Scientist: The target is a bacterial dihydrofolate reductase, the enzyme that reduces dihydrofolate to tetrahydrofolate. The site is a patch of helices and loops, and the binder is a helical, 70-residue minibinder.

Target sequence: MRKLVYDVAASLDNFISHSDGSIKGFQMEGEFVNDFLERIRSYGIALMGRKTYEWGYAYGLQEGEPAYTQVNPSLMNYIFSRTLTFEPGPLIELIGENEIEFIKQLKAGEGNPIWLCGGGELAGALLEAQLIDELVIKLNPVVLGEGIRLFGSAQTPAALQLVESKSYSNGVILLRYRIQTS

Starting binder: MKYLKDFSKKELRKIAREILDEFREEQERNGGKPIIDYEELMKFLKEVVEEENYDEEVLYALFFIIILIV

Predicted starting complex, target first:
Amino acid sequence: MRKLVYDVAASLDNFISHSDGSIKGFQMEGEFVNDFLERIRSYGIALMGRKTYEWGYAYGLQEGEPAYTQVNPSLMNYIFSRTLTFEPGPLIELIGENEIEFIKQLKAGEGNPIWLCGGGELAGALLEAQLIDELVIKLNPVVLGEGIRLFGSAQTPAALQLVESKSYSNGVILLRYRIQTS
Amino acid sequence: MKYLKDFSKKELRKIAREILDEFREEQERNGGKPIIDYEELMKFLKEVVEEENYDEEVLYALFFIIILIV
């Protein structure tokens, strides 16, 4: 069994980005970056919605290219989209249907944890399906006032148990929660 | 001063690769480990950016390219 971990930066008012996908206002530097990159090295699988994957295009990621390979050369990427088309590669595959059942099968397998990278709508769908085991929030010292909600349009309540918290000198706070099924 | 709009994505990716290679070579000469310390990489990037007179947006773009791609 693999745990599924939503590991993402969020504003104090619970947005993961501006509406246009920009992360302007989030901290880009600090000791929390090494901690985050070490967590990336501990994951076996990365799940990304289409917009989350396409965010890399602004930085020269090519369609069909796996992300984070320099940090974790073994990280398998699954990209969830009904509109993208590209051939699978050794570390990347496009998933266009049966997303919930596919992720259930990943969780039933053996290996390192599954990293849900984003975005909000994919995270909301997985919360509703009770597939998210842990939430790791890099809480940024910013109020965005608008943007992509942490769990998108989902209206599913969930109780959380605090597992860990760590404050950084730049005002970022790491919050690790276990999501409790009710 | 060179701004983010002054570069193609291909140029930025090439520059990011060159910077990462230089950083790794410098770490090896100084007895560094194969695992990249990204706080030290950011310090190295800032030195390059200041020397080349790049805008702050270029700094963060190069950093993200290194994390995501190269």

How do they meet?

Colleague: Every structure and binding outcome here is computed, not measured. The binder's third helix lays hydrophobic side chains against the target's Met28, Val33, Leu37, Trp55, Tyr59 and Tyr68. Its first two helices add mostly polar contacts.

Scientist: Is Glu39Val likely to make the binder stickier toward the target?

Colleague: Yes, likely stickier. In the second helix, glutamate only grazes the target's Glu31 and Asn34, whereas valine rests against Gly30 and Glu31. Removing a negative charge near another probably helps. The binder's Tyr38 and Ile66 backbone also gain hydrogen bonds to the target's Gln70. This becomes the working design, the baseline for comparison.

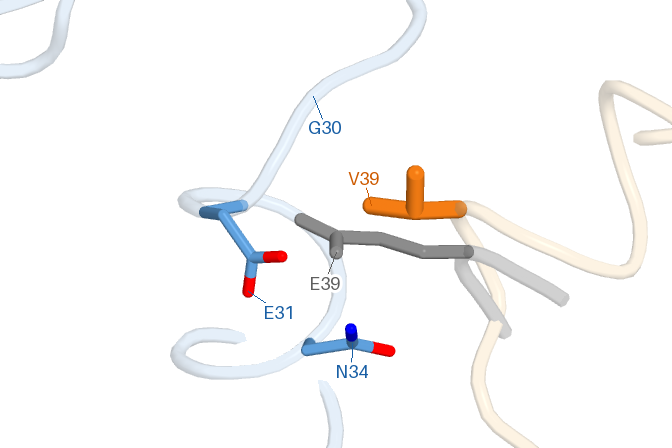
Glu39Val beside the target's Gly30, Glu31 and Asn34, with the old side chain gray, the new one orange and target residues blue. These views use one predicted model apiece and draw its polar contacts as dashes; only those that persist from model to model count as bonds in the text.

Scientist: What does Arg13Asn/Tyr38Lys do to affinity?

Colleague: It sharply reduces predicted affinity, so we drop it. Arg13, in the first helix, had a salt bridge to the target's Glu65 and a hydrogen bond to Gly60's backbone. Tyr38, in the second, touched the target's Asn34, Leu37 and Gln70. The variant has no reliable modelled placement, so the new contacts are unknown and either change could be responsible.

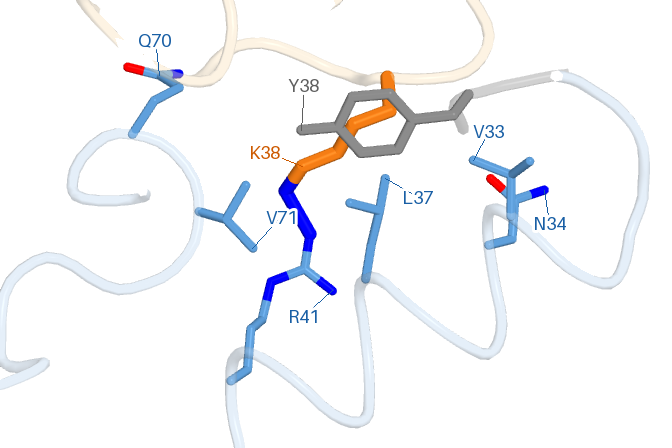
Tyr38Lys with the target's Asn34, Leu37 and Gln70.

Scientist: True or false: Lys9Arg/Phe64Leu would boost affinity.

Colleague: False; predicted affinity stays about level, and neither is kept. In the first helix, arginine preserves lysine's hydrogen bond to the backbone of the target's Tyr57 but loses its packing. In the third, leucine gives up the target's Ile23 while holding Met28, Trp55 and Tyr59, suggesting an aromatic ring is optional there.

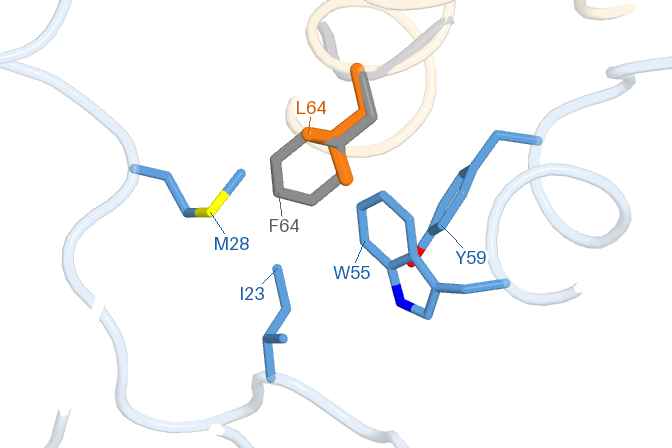
Phe64Leu among the target's Ile23, Met28, Trp55 and Tyr59.

Scientist: Is Tyr60Phe likely to make it stickier?

Colleague: No, likely unchanged, so tyrosine stays. Either ring on the third helix leans on the target's Met28. Removing the hydroxyl removes a hydrogen bond to the target's Glu29, apparently worth little, perhaps because water can replace it.

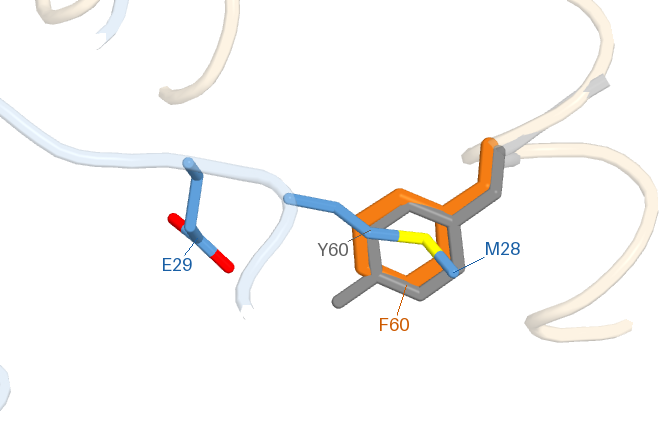
Tyr60Phe beside the target's Met28 and Glu29.

Scientist: What does Asn53Gly/Phe64Met do?

Colleague: It raises predicted affinity, and both join the working design. Loop position 53 has no lasting target contact either way. Methionine touches the target's Met28, Trp55 and Tyr59, losing Ile23, and the binder's Leu68 now reaches Tyr59. Leucine at 64 had the same partners without a gain, so methionine's flexibility may suit this hydrophobic cluster, or glycine may ease the loop.

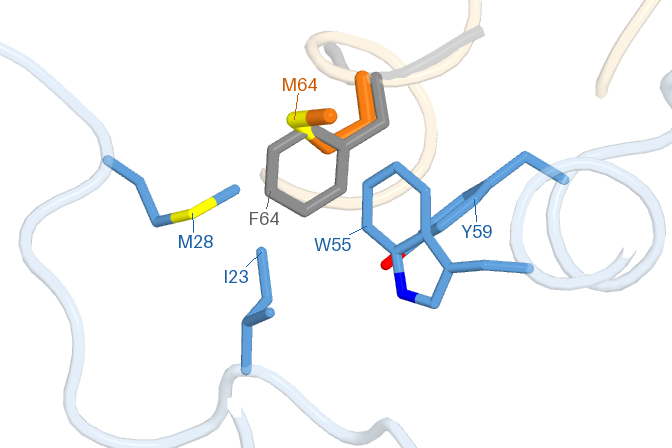
Phe64Met among the target's Ile23, Met28, Trp55 and Tyr59.

Scientist: True or false: Val39Arg/Ala61Leu would boost affinity.

Colleague: False; predicted affinity falls steeply, and we discard both. Arginine loses valine's fit against the target's Gly30 and Glu31, merely brushing Glu31 and Asn34. The neighboring binder residue Tyr38 shifts from the target's Leu37 and Gln70 toward Gly30. Leucine, on the third helix, touches the target's Tyr59 as alanine did. Either larger side chain might disturb the fit.

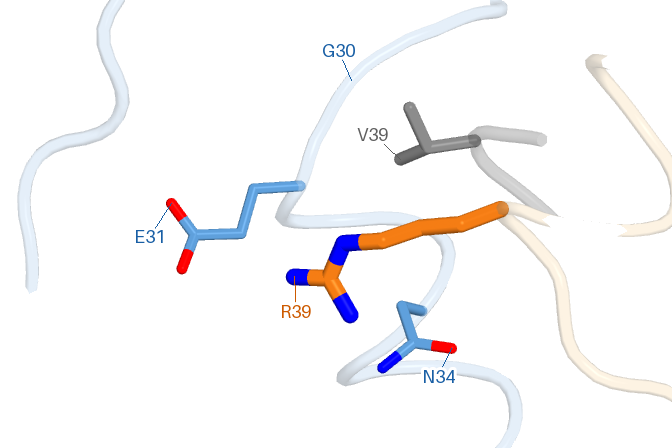
Val39Arg near the target's Gly30, Glu31 and Asn34.

Scientist: Is Phe63Leu likely to make it stickier?

Colleague: No, likely less sticky, so phenylalanine stays. Its ring extends from the third helix to the target's Val33, while leucine only skims Met28. The binder also loses Val39's contact with the target's Gly30 and Ile66's hydrogen bond to Gln70. Hydrophobicity without that reach seems insufficient.

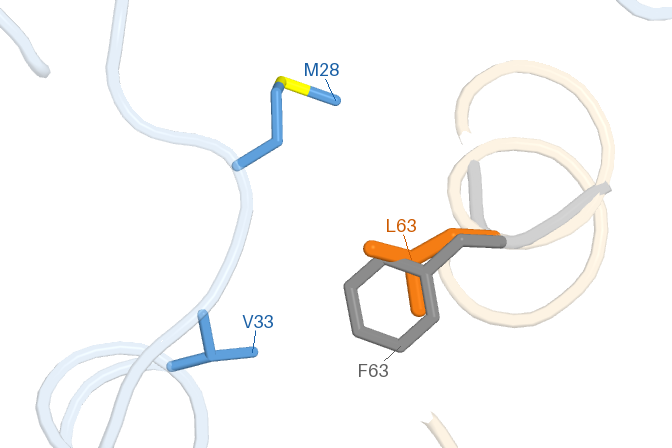
Phe63Leu near the target's Met28 and Val33.

Scientist: What does Ala61His/Ile69Val do to affinity?

Colleague: The prediction rises, and both are carried forward. Histidine keeps alanine's contact with the target's Tyr59 and adds a hydrogen bond to Ala58's backbone. Near the third helix's end, the smaller valine retains isoleucine's partners, the target's Tyr59, Gly60 and Leu61. The new bond is a plausible explanation, but neither change is tested alone.

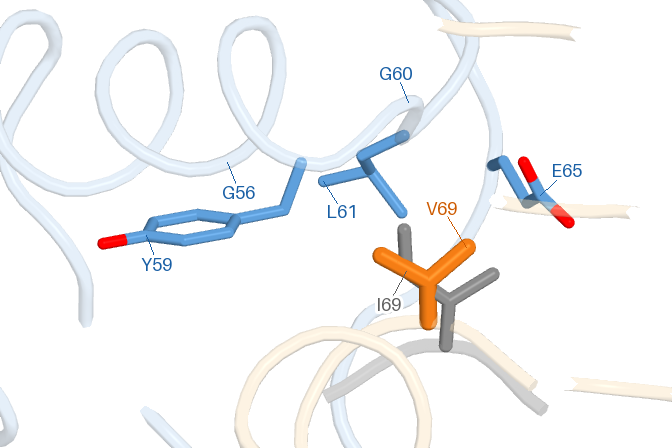
Ile69Val beside the target's Tyr59, Gly60 and Leu61.

Scientist: True or false: Glu25Ala/Glu51Lys would boost affinity.

Colleague: False; computed affinity holds roughly steady, so neither is adopted. These positions, in the first and second helices, make no persistent target contact before or after, which probably explains why their charges matter little.

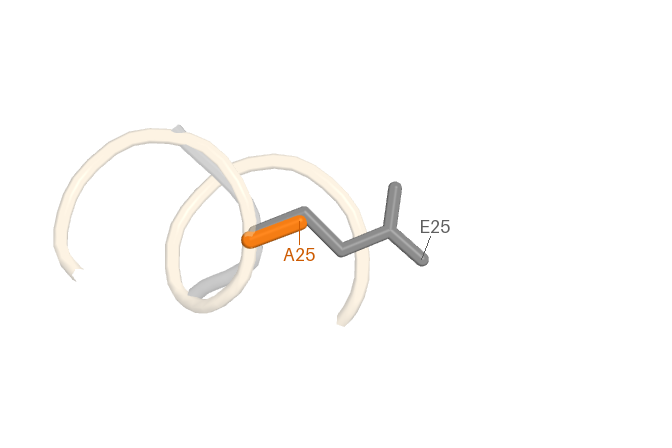
Glu25Ala, with no target residue close enough to draw.

Scientist: Is Glu50Lys/Leu59Ala likely to make it stickier?

Colleague: No, likely about the same, and we leave both out. The charge reversal in the second helix and the trimmed side chain in the third both lie off the interface.

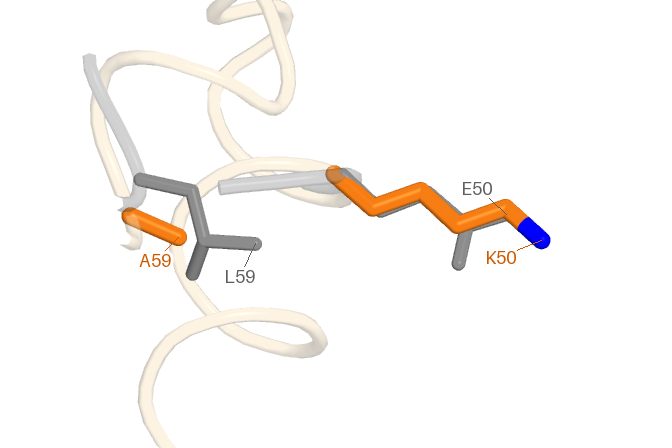
Glu50Lys/Leu59Ala, with no target residue near enough to show.

Scientist: What does Glu40Lys/Ile65Thr do?

Colleague: It leaves predicted affinity about level, and neither is kept. Position 40, in the second helix, engages the target with neither charge. In the third helix, Ile65 rests on the target's Tyr59, which the smaller, polar threonine hardly reaches. The hydrogen bonds from the binder's Lys9 and His61 also disappear, casting doubt on how much His61's bond contributes.

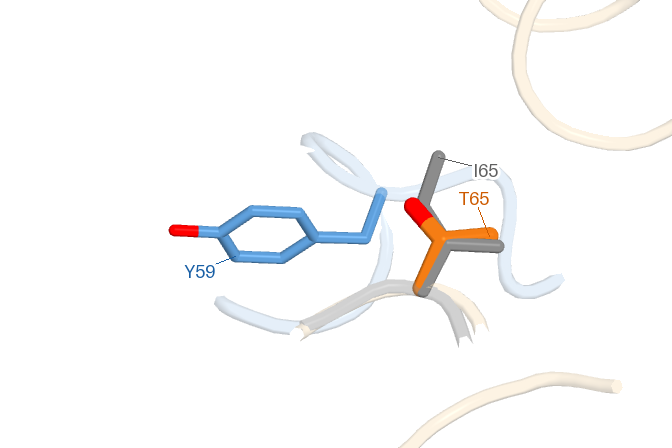
Ile65Thr beside the target's Tyr59.

Scientist: True or false: Arg24Gln/Val69Phe would boost affinity.

Colleague: False; expected affinity goes down, so both are dropped. Arg24, in the first helix, hydrogen-bonds to the target's Gln70, but the shorter glutamine scarcely touches it. The binder's Ile66 loses its bond to Gln70 too. Phenylalanine meets the same target residues as valine, Tyr59, Gly60 and Leu61. Lost bonding, added bulk or both could be the cause.

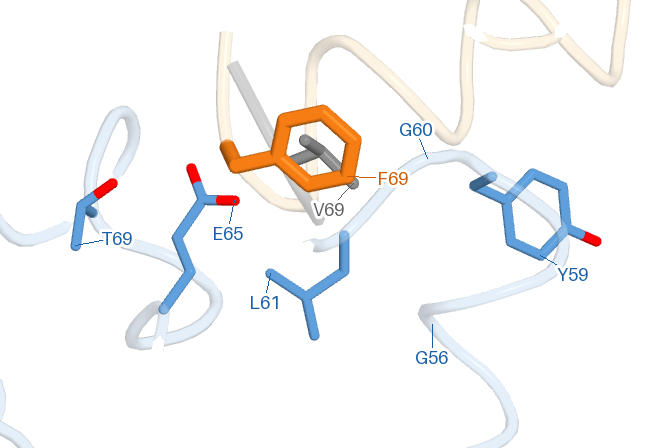
Val69Phe beside the target's Tyr59, Gly60 and Leu61.

Scientist: Is Glu52Arg/Ile65Thr likely to make it stickier?

Colleague: No, likely unchanged, and the working design stands. Position 52, in the second helix, has no stable target contact with either side chain. Threonine again loosens the contact with the target's Tyr59, and the binder's Lys9 loses its hydrogen bond.

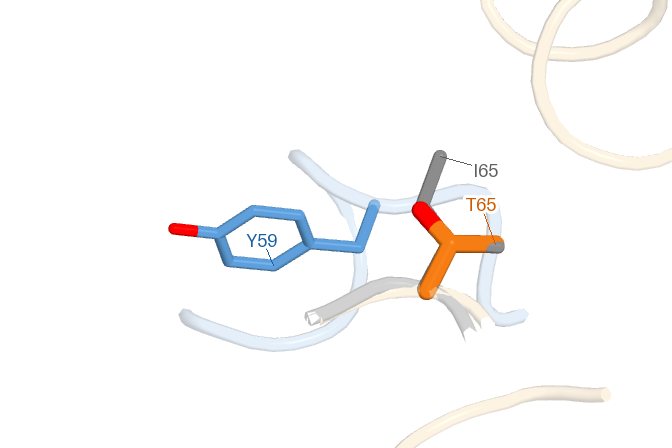
Ile65Thr next to the target's Tyr59.

Scientist: What does Ile65Thr do alone?

Colleague: It leaves predicted affinity essentially where it is, so isoleucine stays. Threonine only grazes the target's Tyr59 and the binder's Lys9 loses its bond to Tyr57, while the binder's Leu68 picks up Gly56. Position 65 seems tolerant, perhaps because several other binder residues cover Tyr59.

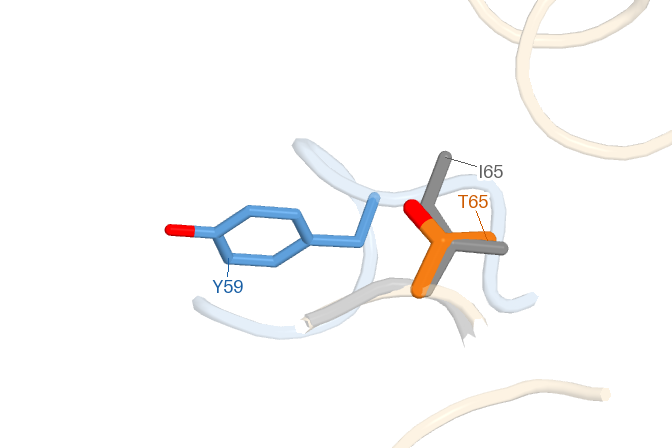
Ile65Thr with the target's Tyr59.

Scientist: True or false: Lys9Met/Ile67Ala would boost affinity.

Colleague: False; modelled affinity drops, and neither is kept. Methionine trades lysine's contacts with the target's Tyr57 and Ala58 for packing against Tyr59 and Gly60. On the third helix, alanine is too short to replace isoleucine against the target's Leu37 and Tyr68. Since losing Lys9's hydrogen bond is tolerated elsewhere, I suspect the alanine, though this variant cannot separate them.

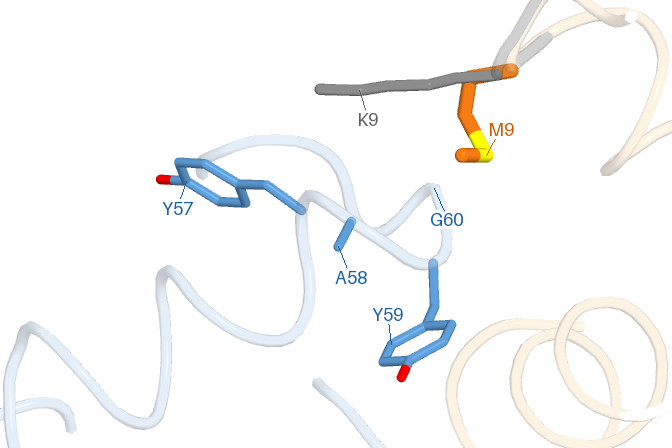
Lys9Met near the target's Tyr57, Ala58, Tyr59 and Gly60.

Scientist: Is Arg13Gln/Ile35Gln likely to make it stickier?

Colleague: No, likely less sticky, so we discard both. Neutral glutamine at 13 loses the salt bridge to the target's Glu65 and the hydrogen bond to Gly60. At loop position 35, glutamine settles against the target's Arg41, which isoleucine only brushed. The binder's Ile66 also loses its bond to Gln70. The lost polar contacts probably outweigh the new packing.

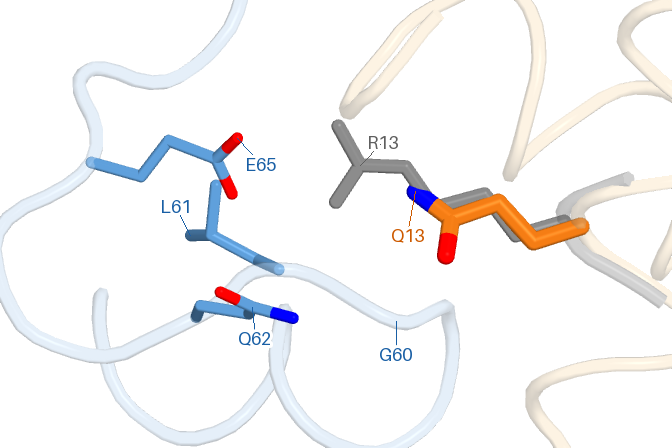
Arg13Gln near the target's Gly60 and Glu65.

Scientist: What does Asp37Pro/Phe63Thr do to affinity?

Colleague: It greatly reduces predicted affinity, and neither is adopted. Proline in the loop removes aspartate's hydrogen bond to the target's Asn34, and the binder's Tyr38 loses its backbone bond there too. Threonine gives up phenylalanine's contact with the target's Val33. That fits the loss with leucine at 63, but proline's rigid backbone may share the blame.

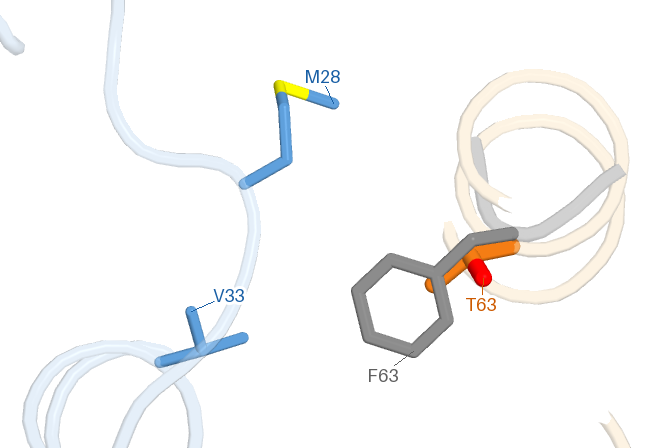
Phe63Thr near the target's Met28 and Val33.

Scientist: Which design comes out best overall?

Colleague: The one carrying Glu39Val/Asn53Gly/Ala61His/Phe64Met/Ile69Val. It is predicted to bind far better than the start, with a confidently modelled interface.

Final binder: MKYLKDFSKKELRKIAREILDEFREEQERNGGKPIIDYVELMKFLKEVVEEEGYDEEVLYHLFMIIILVV

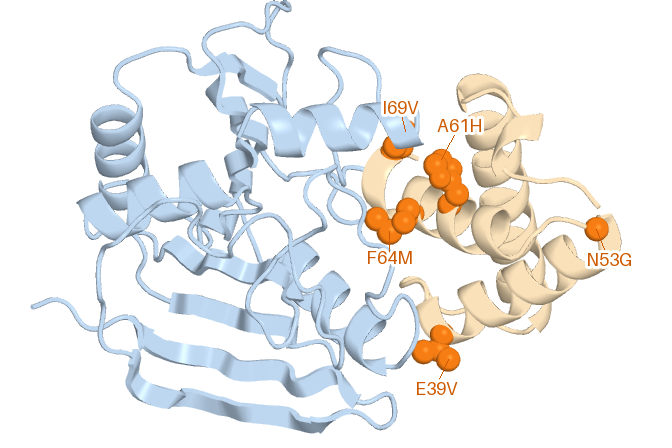
The whole final complex, with the target pale blue, the binder pale orange and side chains that differ from the start as orange spheres.

Scientist: So what does this target want from a binder?

Colleague: The predictions favor a hydrophobic helix face with polar contacts around it. On the binder, that means a large ring at 63 for the target's Val33, methionine or a similar hydrophobic residue at 64 for Met28, Trp55 and Tyr59, and aliphatic side chains at 67 and 68 against Tyr68. They favor valine at 39 beside the target's Gly30 and Glu31, and histidine at 61 together with valine at 69.

Around that core, they favor keeping the binder's Arg13 for the target's Glu65, Arg24 and Tyr38 for Gln70, and Asp37 for Asn34, although each is changed only alongside something else. The binder's Ile65, its Tyr60 hydroxyl and the off-interface charges tested appear to matter little. The clearest things to avoid are a smaller side chain at 63 and glutamate at 39. Paired changes also caution against arginine at 39, leucine at 61, alanine at 67, phenylalanine at 69 and proline at 37.